The target was propanediol dehydratase from Syntrophomonadaceae.

Target sequence: MRDLTAKETLSIVVCHEDGESARQLAEYASRGIEEEHMPVLLLPVATGNSIELARLACETSLLAVGVGIDQQGSISLTHFQMPADKPVLHAPSGSDTRKARLMGGNAARLYKRIPFIFE

Starting nanobody, numbered sequentially: QVQLVESGGGLVQAGGSLRLSCAASGFTIERNANWWYRQAPGKEREWVAAISGRGGRTWYADSVKGRFTISRDNAKNTVYLQMNSLKPEDTAVYYCNVVAPESEEDRSLYWGQGTQVTVSA

This is the structural model for those sequences.
Amino acid sequence: MRDLTAKETLSIVVCHEDGESARQLAEYASRGIEEEHMPVLLLPVATGNSIELARLACETSLLAVGVGIDQQGSISLTHFQMPADKPVLHAPSGSDTRKARLMGGNAARLYKRIPFIFE
Amino acid sequence: QVQLVESGGGLVQAGGSLRLSCAASGFTIERNANWWYRQAPGKEREWVAAISGRGGRTWYADSVKGRFTISRDNAKNTVYLQMNSLKPEDTAVYYCNVVAPESEEDRSLYWGQGTQVTVSA
Repeated sequence: MRDLTAKETLSIVVCHEDGESARQLAEYASRGIEEEHMPVLLLPVATGNSIELARLACETSLLAVGVGIDQQGSISLTHFQMPADKPVLHAPSGSDTRKARLMGGNAARLYKRIPFIFE
Repeated sequence: QVQLVESGGGLVQAGGSLRLSCAASGFTIERNANWWYRQAPGKEREWVAAISGRGGRTWYADSVKGRFTISRDNAKNTVYLQMNSLKPEDTAVYYCNVVAPESEEDRSLYWGQGTQVTVSA
């Protein structure tokens, strides 16, 4: 059995809905996290809005940072300390891959406690 | 110290039901997400169901949706997996896990030891 504790738990977590749209955005968010030199774990889940998914993600992450992405193209970033309904950043529906990559970078920046980048 | 103990597994005929329990100590389940995973012989461990700590939202893998229900009892600090309409394909060791505080600054992933579920044709 592979040791899942060392890799999968020491990561920023990205949870996303099933489906091509959310999967593509999650891949780009993961690239953004990796470009900031942080480990990432992608967890596809069946359903959920981005806020609910980000909550699950941060509660699953050893780094306490989570990103949630839904099929409507909404993306949320949160931290374990935030209230369940108040994400740190929220992009409403219709996000593109550039926005997703930026949100991933900001997830890493949230963990590092350095300023976000917006475009 | 954080500890998770699964129980409730056993041998059951196809179509039957079982209720698994995951009793937690050393942390409060209300604030942390809990996952159920399973692992059949020769296969990779796969997630089955999840419940978030805050908000109590639940998720299910497609293979179990409509048949399994995850729930929690905060007073007993226990997470449950109700498994109905069991199929031979559900045969596996079932594990629960949580990411919980180990110290003020550190969090750790904790797994239970697992409980065997065997579904006969």

All structures and binding effects described here were computed, not measured.

## Ser108 to Glu

Binder Ser108, in CDR3, only grazed target Leu62. Under Ser108 to Glu, predicted affinity moved upward, and the substitution was carried forward. Glu108 remained peripheral, but binder Glu104 gained a hydrogen bond and packing with target His79, and binder Trp111 met target Leu4, suggesting an indirect benefit.

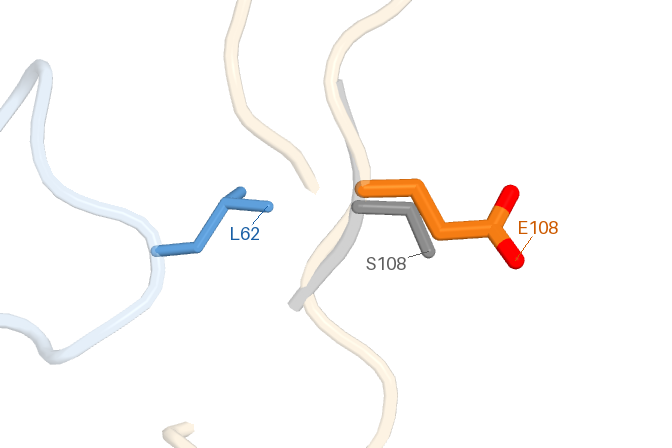
Ser108 to Glu beside target Leu62, with the old side chain gray, the new one orange and the target blue. The close-ups each come from a single predicted structure, whose polar contacts are dashed; the text follows the consensus of the predictions, so the two can differ.

## Gly53 to Arg

Binder Gly53, in CDR2, hydrogen-bonded through its backbone to target Glu59. The Arg variant lost much predicted affinity relative to the best design so far. It could not be placed reliably on the target, perhaps because this close backbone approach left no room for a side chain.

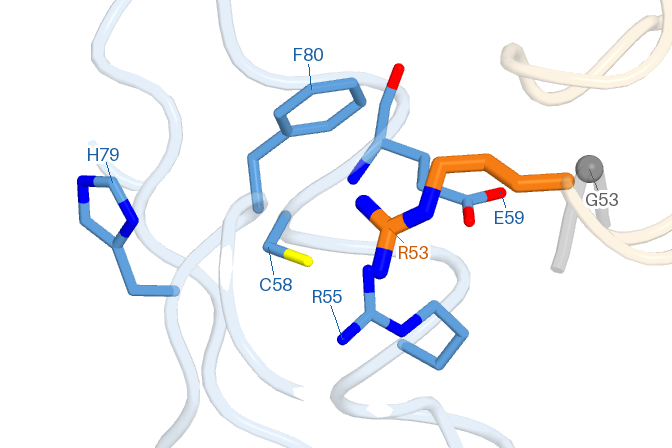
Gly53 to Arg, overlaid on the earlier pose, with target Arg55, Glu59 and Phe80.

## Gly55 to Asp

Binder Gly55, in CDR2, lightly contacted target Ala84. Introducing Asp lowered predicted binding sharply. Asp55 brushed target Arg55 and Ala84, and binder Ser52 gained a hydrogen bond to target Glu59. These contacts did not explain the loss; the loop may have needed glycine's flexibility.

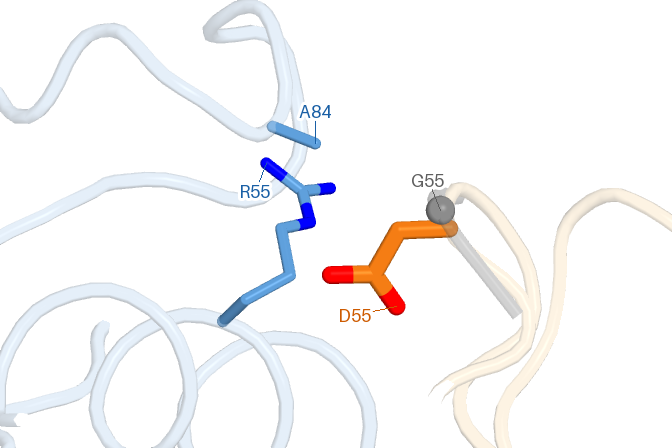
Gly55 to Asp, with target Arg55 and Ala84.

## Val99 to Leu

Binder Val99, in CDR3, rested against target Thr60 and Leu62. Under Val99 to Leu, computed affinity fell steeply. No dependable binding geometry emerged, suggesting that the longer side chain did not fit despite being hydrophobic too.

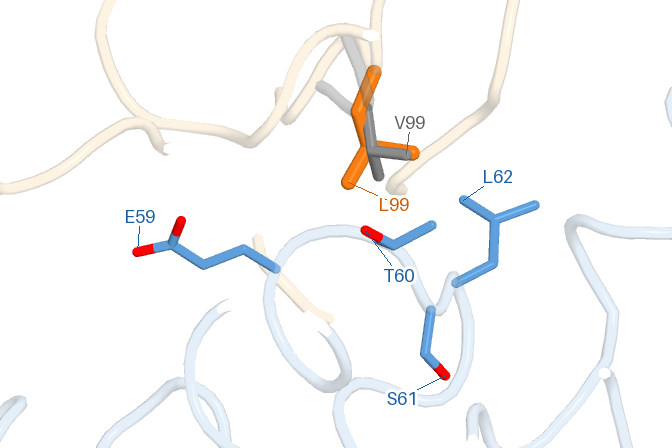
Val99 to Leu, with target Thr60 and Leu62.

## Leu109 to Val

Binder Leu109, in CDR3, lay against target Leu4, Thr5 and Ala6. The Val variant lost predicted affinity. Val109 contacted target Ala6 and Leu62, while binder Tyr37, Arg45 and Trp47 lost contacts near the target's N-terminus. The shorter side chain may have supported that segment less well.

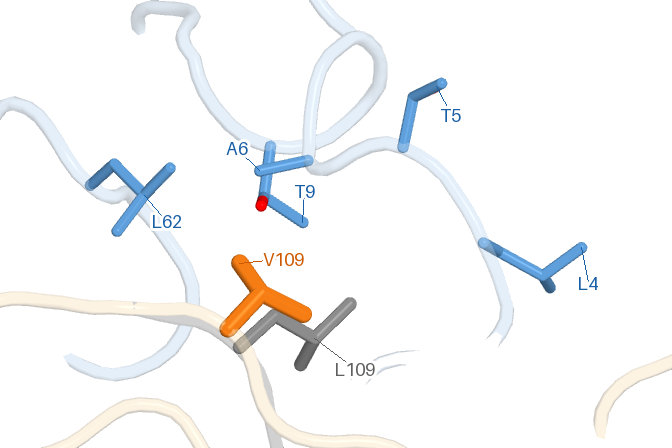
Leu109 to Val, with target Leu4, Thr5, Ala6 and Leu62.

## Gly53 to Leu

Leu replaced binder Gly53, whose backbone bonded to target Glu59. Introducing it greatly lowered modelled binding. As with Arg, the binder's placement was uncertain, pointing to size or backbone geometry rather than charge.

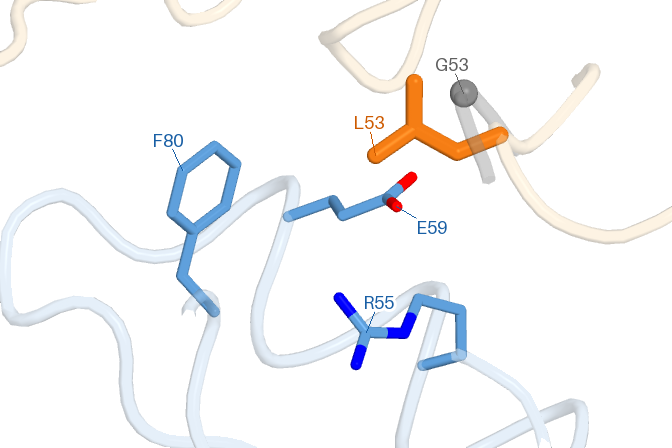
Gly53 to Leu, overlaid on the earlier pose, with target Arg55, Glu59 and Phe80.

## Ile29 to Val, Arg57 to Lys, Leu109 to Asn

In the binder, Ile29 (CDR1) had no lasting target contact, Arg57 (CDR2) formed a salt bridge with target Glu52, and Leu109 touched target Leu4, Thr5 and Ala6. Under substitution to Val, Lys and Asn, respectively, predicted affinity moved upward, and all three were kept.

Val29 stayed out of contact and Lys57 preserved the bridge. Asn109 touched target Ala6 and hydrogen-bonded to target Thr9. Binder Trp111 gained packing against target Thr5, although binder Tyr37, Arg45 and Trp47 lost their N-terminal contacts. An amide plausibly suited this threonine-bearing helix, but no substitution was tested alone.

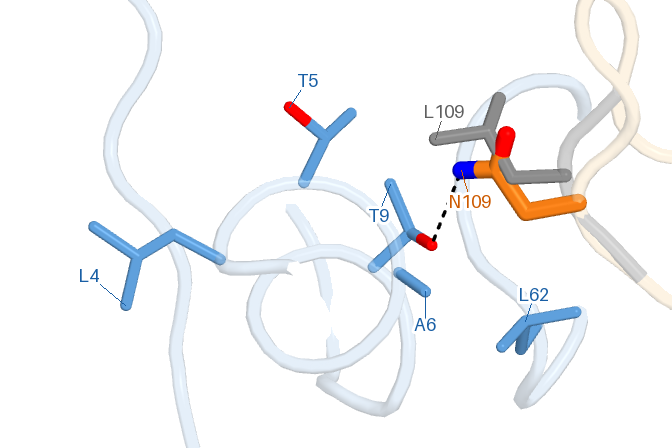
Leu109 to Asn, with target Thr5, Ala6 and Thr9.

## Gly55 to Glu, Ser103 to Leu, Arg107 to Gln

Binder Gly55 and Ser103 (CDR3) grazed target Ala84 and Phe80, respectively. Binder Arg107 (CDR3) hydrogen-bonded to the target backbone at Cys58, Glu59 and Ser61 and touched target Leu62 and Ala64. The variant with Glu55, Leu103 and Gln107 lost much predicted affinity. It had no reliable pose; glutamine's shorter reach was one possible cause.

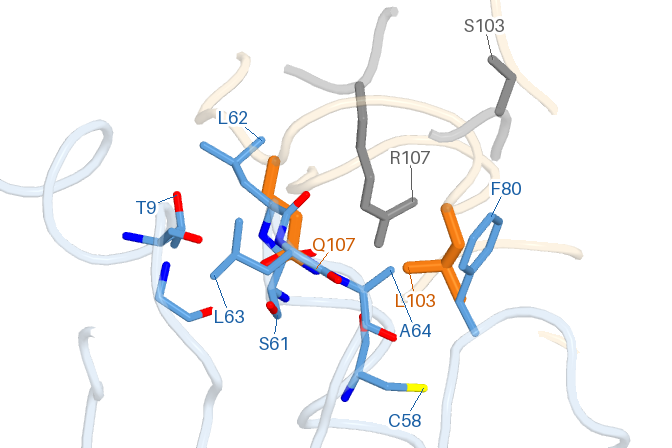
Arg107 to Gln and Ser103 to Leu, overlaid on the earlier pose, with target Cys58, Ser61 and Phe80.

## Glu104 to Leu

Binder Glu104, in CDR3, engaged the target through a hydrogen bond to His79, packing against Phe80 and a salt bridge with Arg113. Introducing Leu raised predicted binding, giving a new best design so far.

Leu104 kept only the contact with target Phe80. Binder Arg45 gained a salt bridge with target Asp3, while binder Arg107 released target Cys58 and Leu62. Leucine may have covered the aromatic ring without the cost of stripping water from a charge.

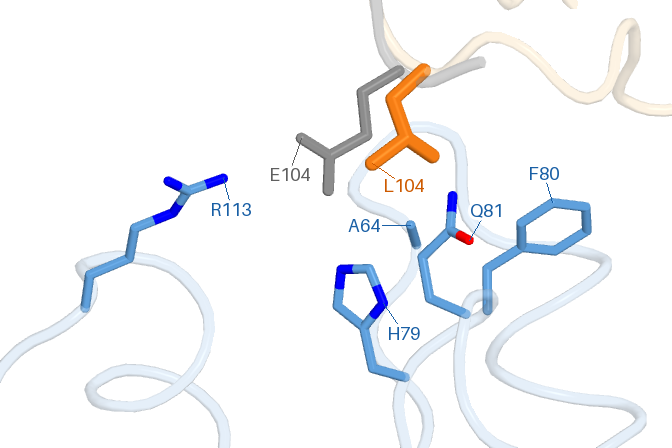
Glu104 to Leu, with target His79, Phe80 and Arg113.

## Arg31 to Gly

Binder Arg31, in CDR1, made only glancing contact with target Glu59 and Phe80. Under Arg31 to Gly, computed affinity dropped sharply. Those contacts persisted, but binder Arg54 lost its bond to the target Gln81 backbone, and binder Leu104 left target Phe80. Arg31 may have helped position neighboring loops.

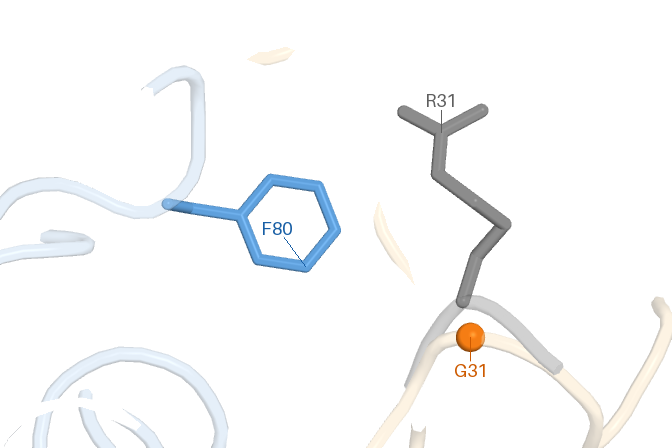
Arg31 to Gly, with target Phe80.

## Leu104 to Tyr

Binder Leu104 rested on target Phe80. The Tyr variant lost a great deal of predicted affinity. Tyr104 lay against target His79 and Gln81 instead. Binder Arg107 regained its bond to target Cys58, but binder Arg54 lost its bond to target Gln81. The larger ring probably could not occupy leucine's place.

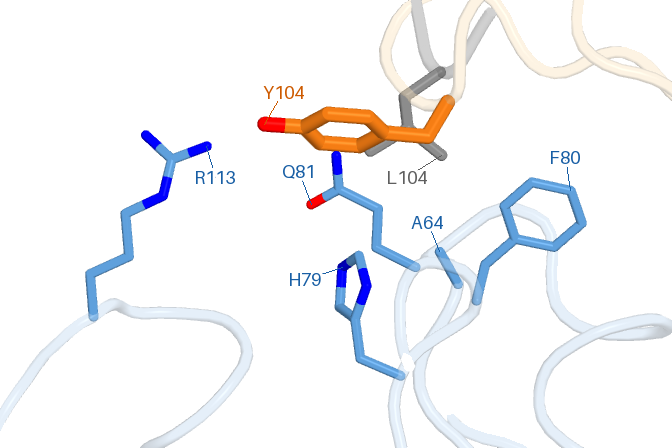
Leu104 to Tyr, with target His79, Phe80 and Gln81.

## Arg31 to Phe, Asn32 to Tyr, Gly53 to Tyr

Binder Arg31 and Asn32 (CDR1) brushed target Glu59 and Phe80, and binder Gly53 bonded to that glutamate. Introducing Phe31, Tyr32 and Tyr53 greatly lowered modelled binding. No convincing complex emerged, consistent with earlier Gly53 substitutions, although the CDR1 changes could have contributed.

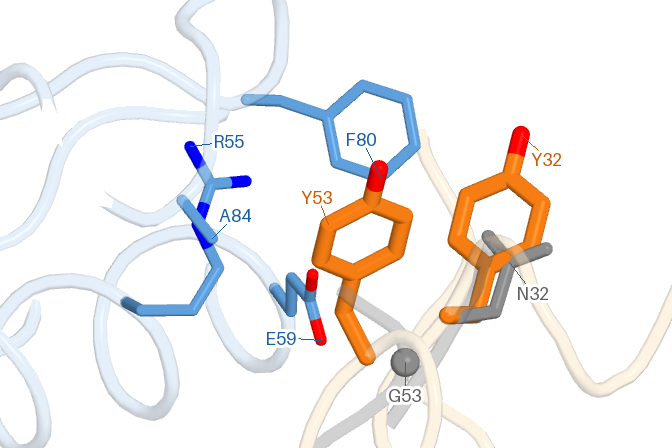
Gly53 to Tyr and Asn32 to Tyr, overlaid on the earlier pose, with target Glu59 and Phe80.

## Arg54 to Asn

Binder Arg54, in CDR2, lay against target Arg55 despite their like charges. It hydrogen-bonded to the target backbone at Gln81 and Met82, and through its own backbone to target Glu59. Under Arg54 to Asn, predicted affinity moved far downward. Asn54 held no persistent contact, and binder Arg107 left target Phe80. Arginine's reach and bonding apparently outweighed the repulsion.

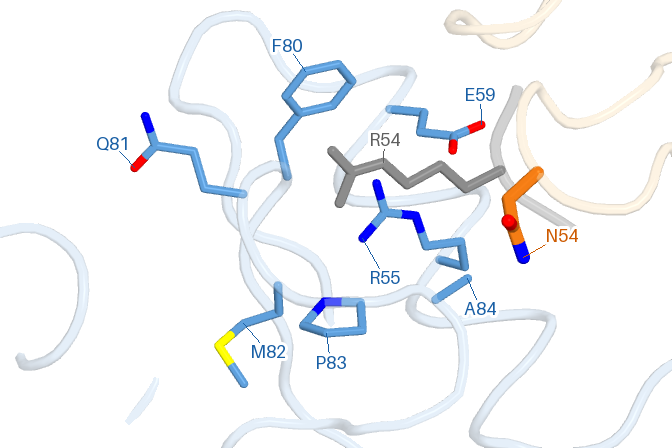
Arg54 to Asn, with target Arg55, Glu59, Gln81 and Met82.

## Asn97 to Asp

Binder Asn97, at the base of CDR3, scarcely reached target Thr5. The Asp variant lost much computed affinity. Its pose was unresolved, and the marginal contact offered no explanation, though a charge may have been costly if partly buried.

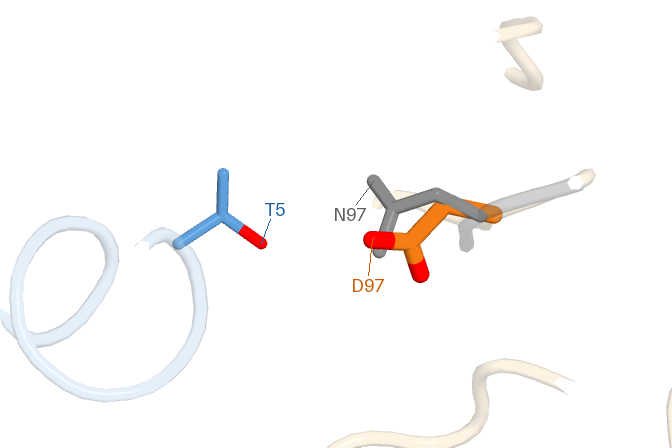
Asn97 to Asp, overlaid on the earlier pose, with target Thr5.

## Gly53 to Ala, Arg54 to Leu, Arg107 to Asn

Binder Gly53, Arg54 and Arg107 all hydrogen-bonded to target Glu59. Arg54 also contacted target Arg55, Gln81 and Met82, while Arg107 reached target Ser61 and Phe80. Introducing Ala53, Leu54 and Asn107 lowered predicted binding severely. No trustworthy pose remained, possibly because several parts of this network changed at once.

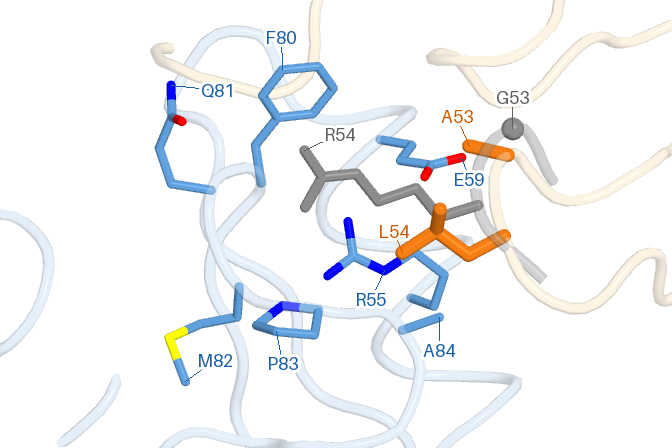
Arg54 to Leu and Gly53 to Ala, overlaid on the earlier pose, with target Glu59, Gln81 and Met82.

## Asn32 to Ile

Binder Asn32 lightly touched target Glu59 and Phe80. Under Asn32 to Ile, modelled affinity moved downward. Ile32 settled against target Phe80 and binder Leu104 reached target His79, but binder Arg107 lost its bond to the target Glu59 backbone. The added packing seemingly failed to compensate.

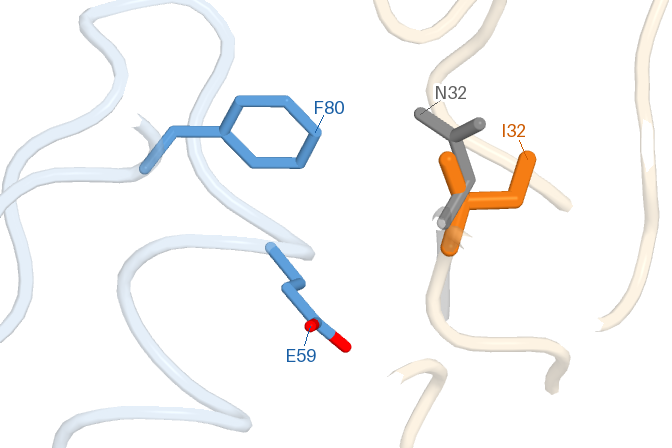
Asn32 to Ile, with target Glu59 and Phe80.

## Lys57 to His, Leu104 to Asp, Arg107 to Trp

Binder Lys57 lay against target Glu52. Binder Leu104 and Arg107 touched target Phe80, and Arg107 also bonded to the target backbone at Glu59 and Ser61. The variant with His57, Asp104 and Trp107 lost predicted affinity heavily. Its placement was unreliable, perhaps through loss of both nonpolar packing and arginine's hydrogen bonds.

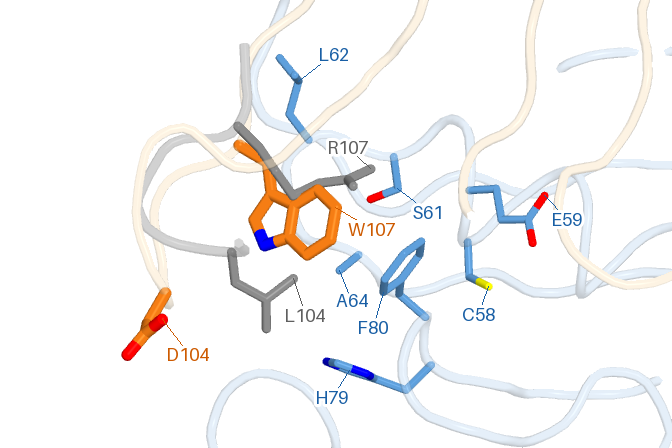
Arg107 to Trp and Leu104 to Asp, with target Glu59, Ser61 and Phe80.

## Arg31 to Ser, Gly55 to Ser, Leu104 to Val

Binder Arg31 grazed target Glu59 and Phe80, binder Gly55 brushed target Ala84, and binder Leu104 rested on target Phe80. Introducing Ser31, Ser55 and Val104 sharply lowered predicted binding.

Both serines stayed peripheral, while Val104 shifted to target Ala64 and Gln81. Binder Ser52 and Arg107 gained contacts, but binder Arg45 and Arg54 lost their links to target Asp3 and Gln81, respectively. Any of the substitutions could have been responsible.

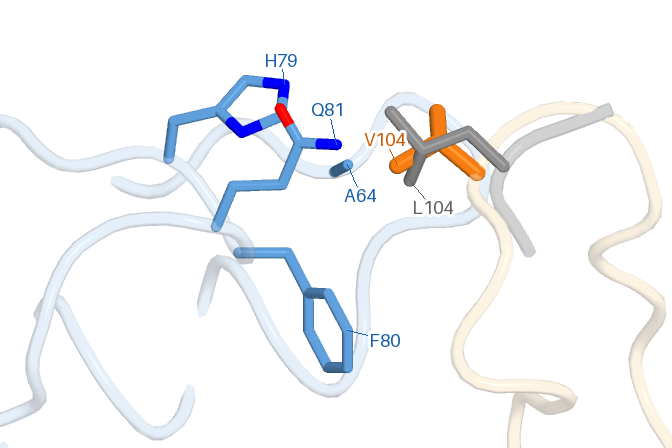
Leu104 to Val, with target Ala64, Phe80 and Gln81.

## Final design and target preferences

The best design overall carried Ile29 to Val, Arg57 to Lys, Glu104 to Leu, Ser108 to Glu and Leu109 to Asn. Its interface was confidently modelled, and it was predicted to bind far better than the starting nanobody.

Final sequence: QVQLVESGGGLVQAGGSLRLSCAASGFTVERNANWWYRQAPGKEREWVAAISGRGGKTWYADSVKGRFTISRDNAKNTVYLQMNSLKPEDTAVYYCNVVAPESLEDRENYWGQGTQVTVSA

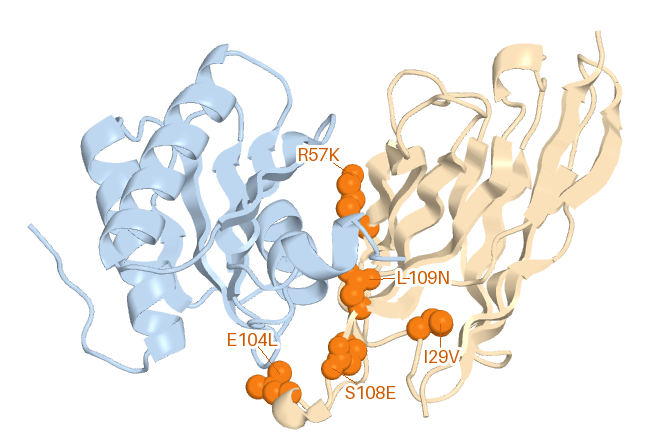
The final complex, with the target pale blue, the binder pale orange and side chains that differ from the start as orange spheres.

The predictions favored a binder that surrounded target Glu59 with hydrogen bonds and covered the nearby nonpolar surface. Binder Trp35, Trp47 and Trp59, never varied, covered target Leu43, Val45, Leu53 and Leu56. The binder backbone at Ala33, Gly53 and Arg54 held target Glu59, while long, hydrogen-donating arginines at binder positions 54 and 107 reached the target backbone.

They also favored closely sized aliphatic side chains: binder Val99 against target Thr60 and Leu62, and binder Leu104 against target Phe80. Binder Glu108 appeared to help indirectly. Binder Lys57 near target Glu52 and polar binder Asn109 near target Thr9 were supported only as part of a combined variant.

On the binder, the predictions disfavored replacing Gly53 or Gly55, shortening Arg31 or Arg54, and introducing Ile32, Asp97, Leu99, Tyr104 or Val109. Several of these positions had little contact with the target, so sparse contact did not mean that a residue was free to change.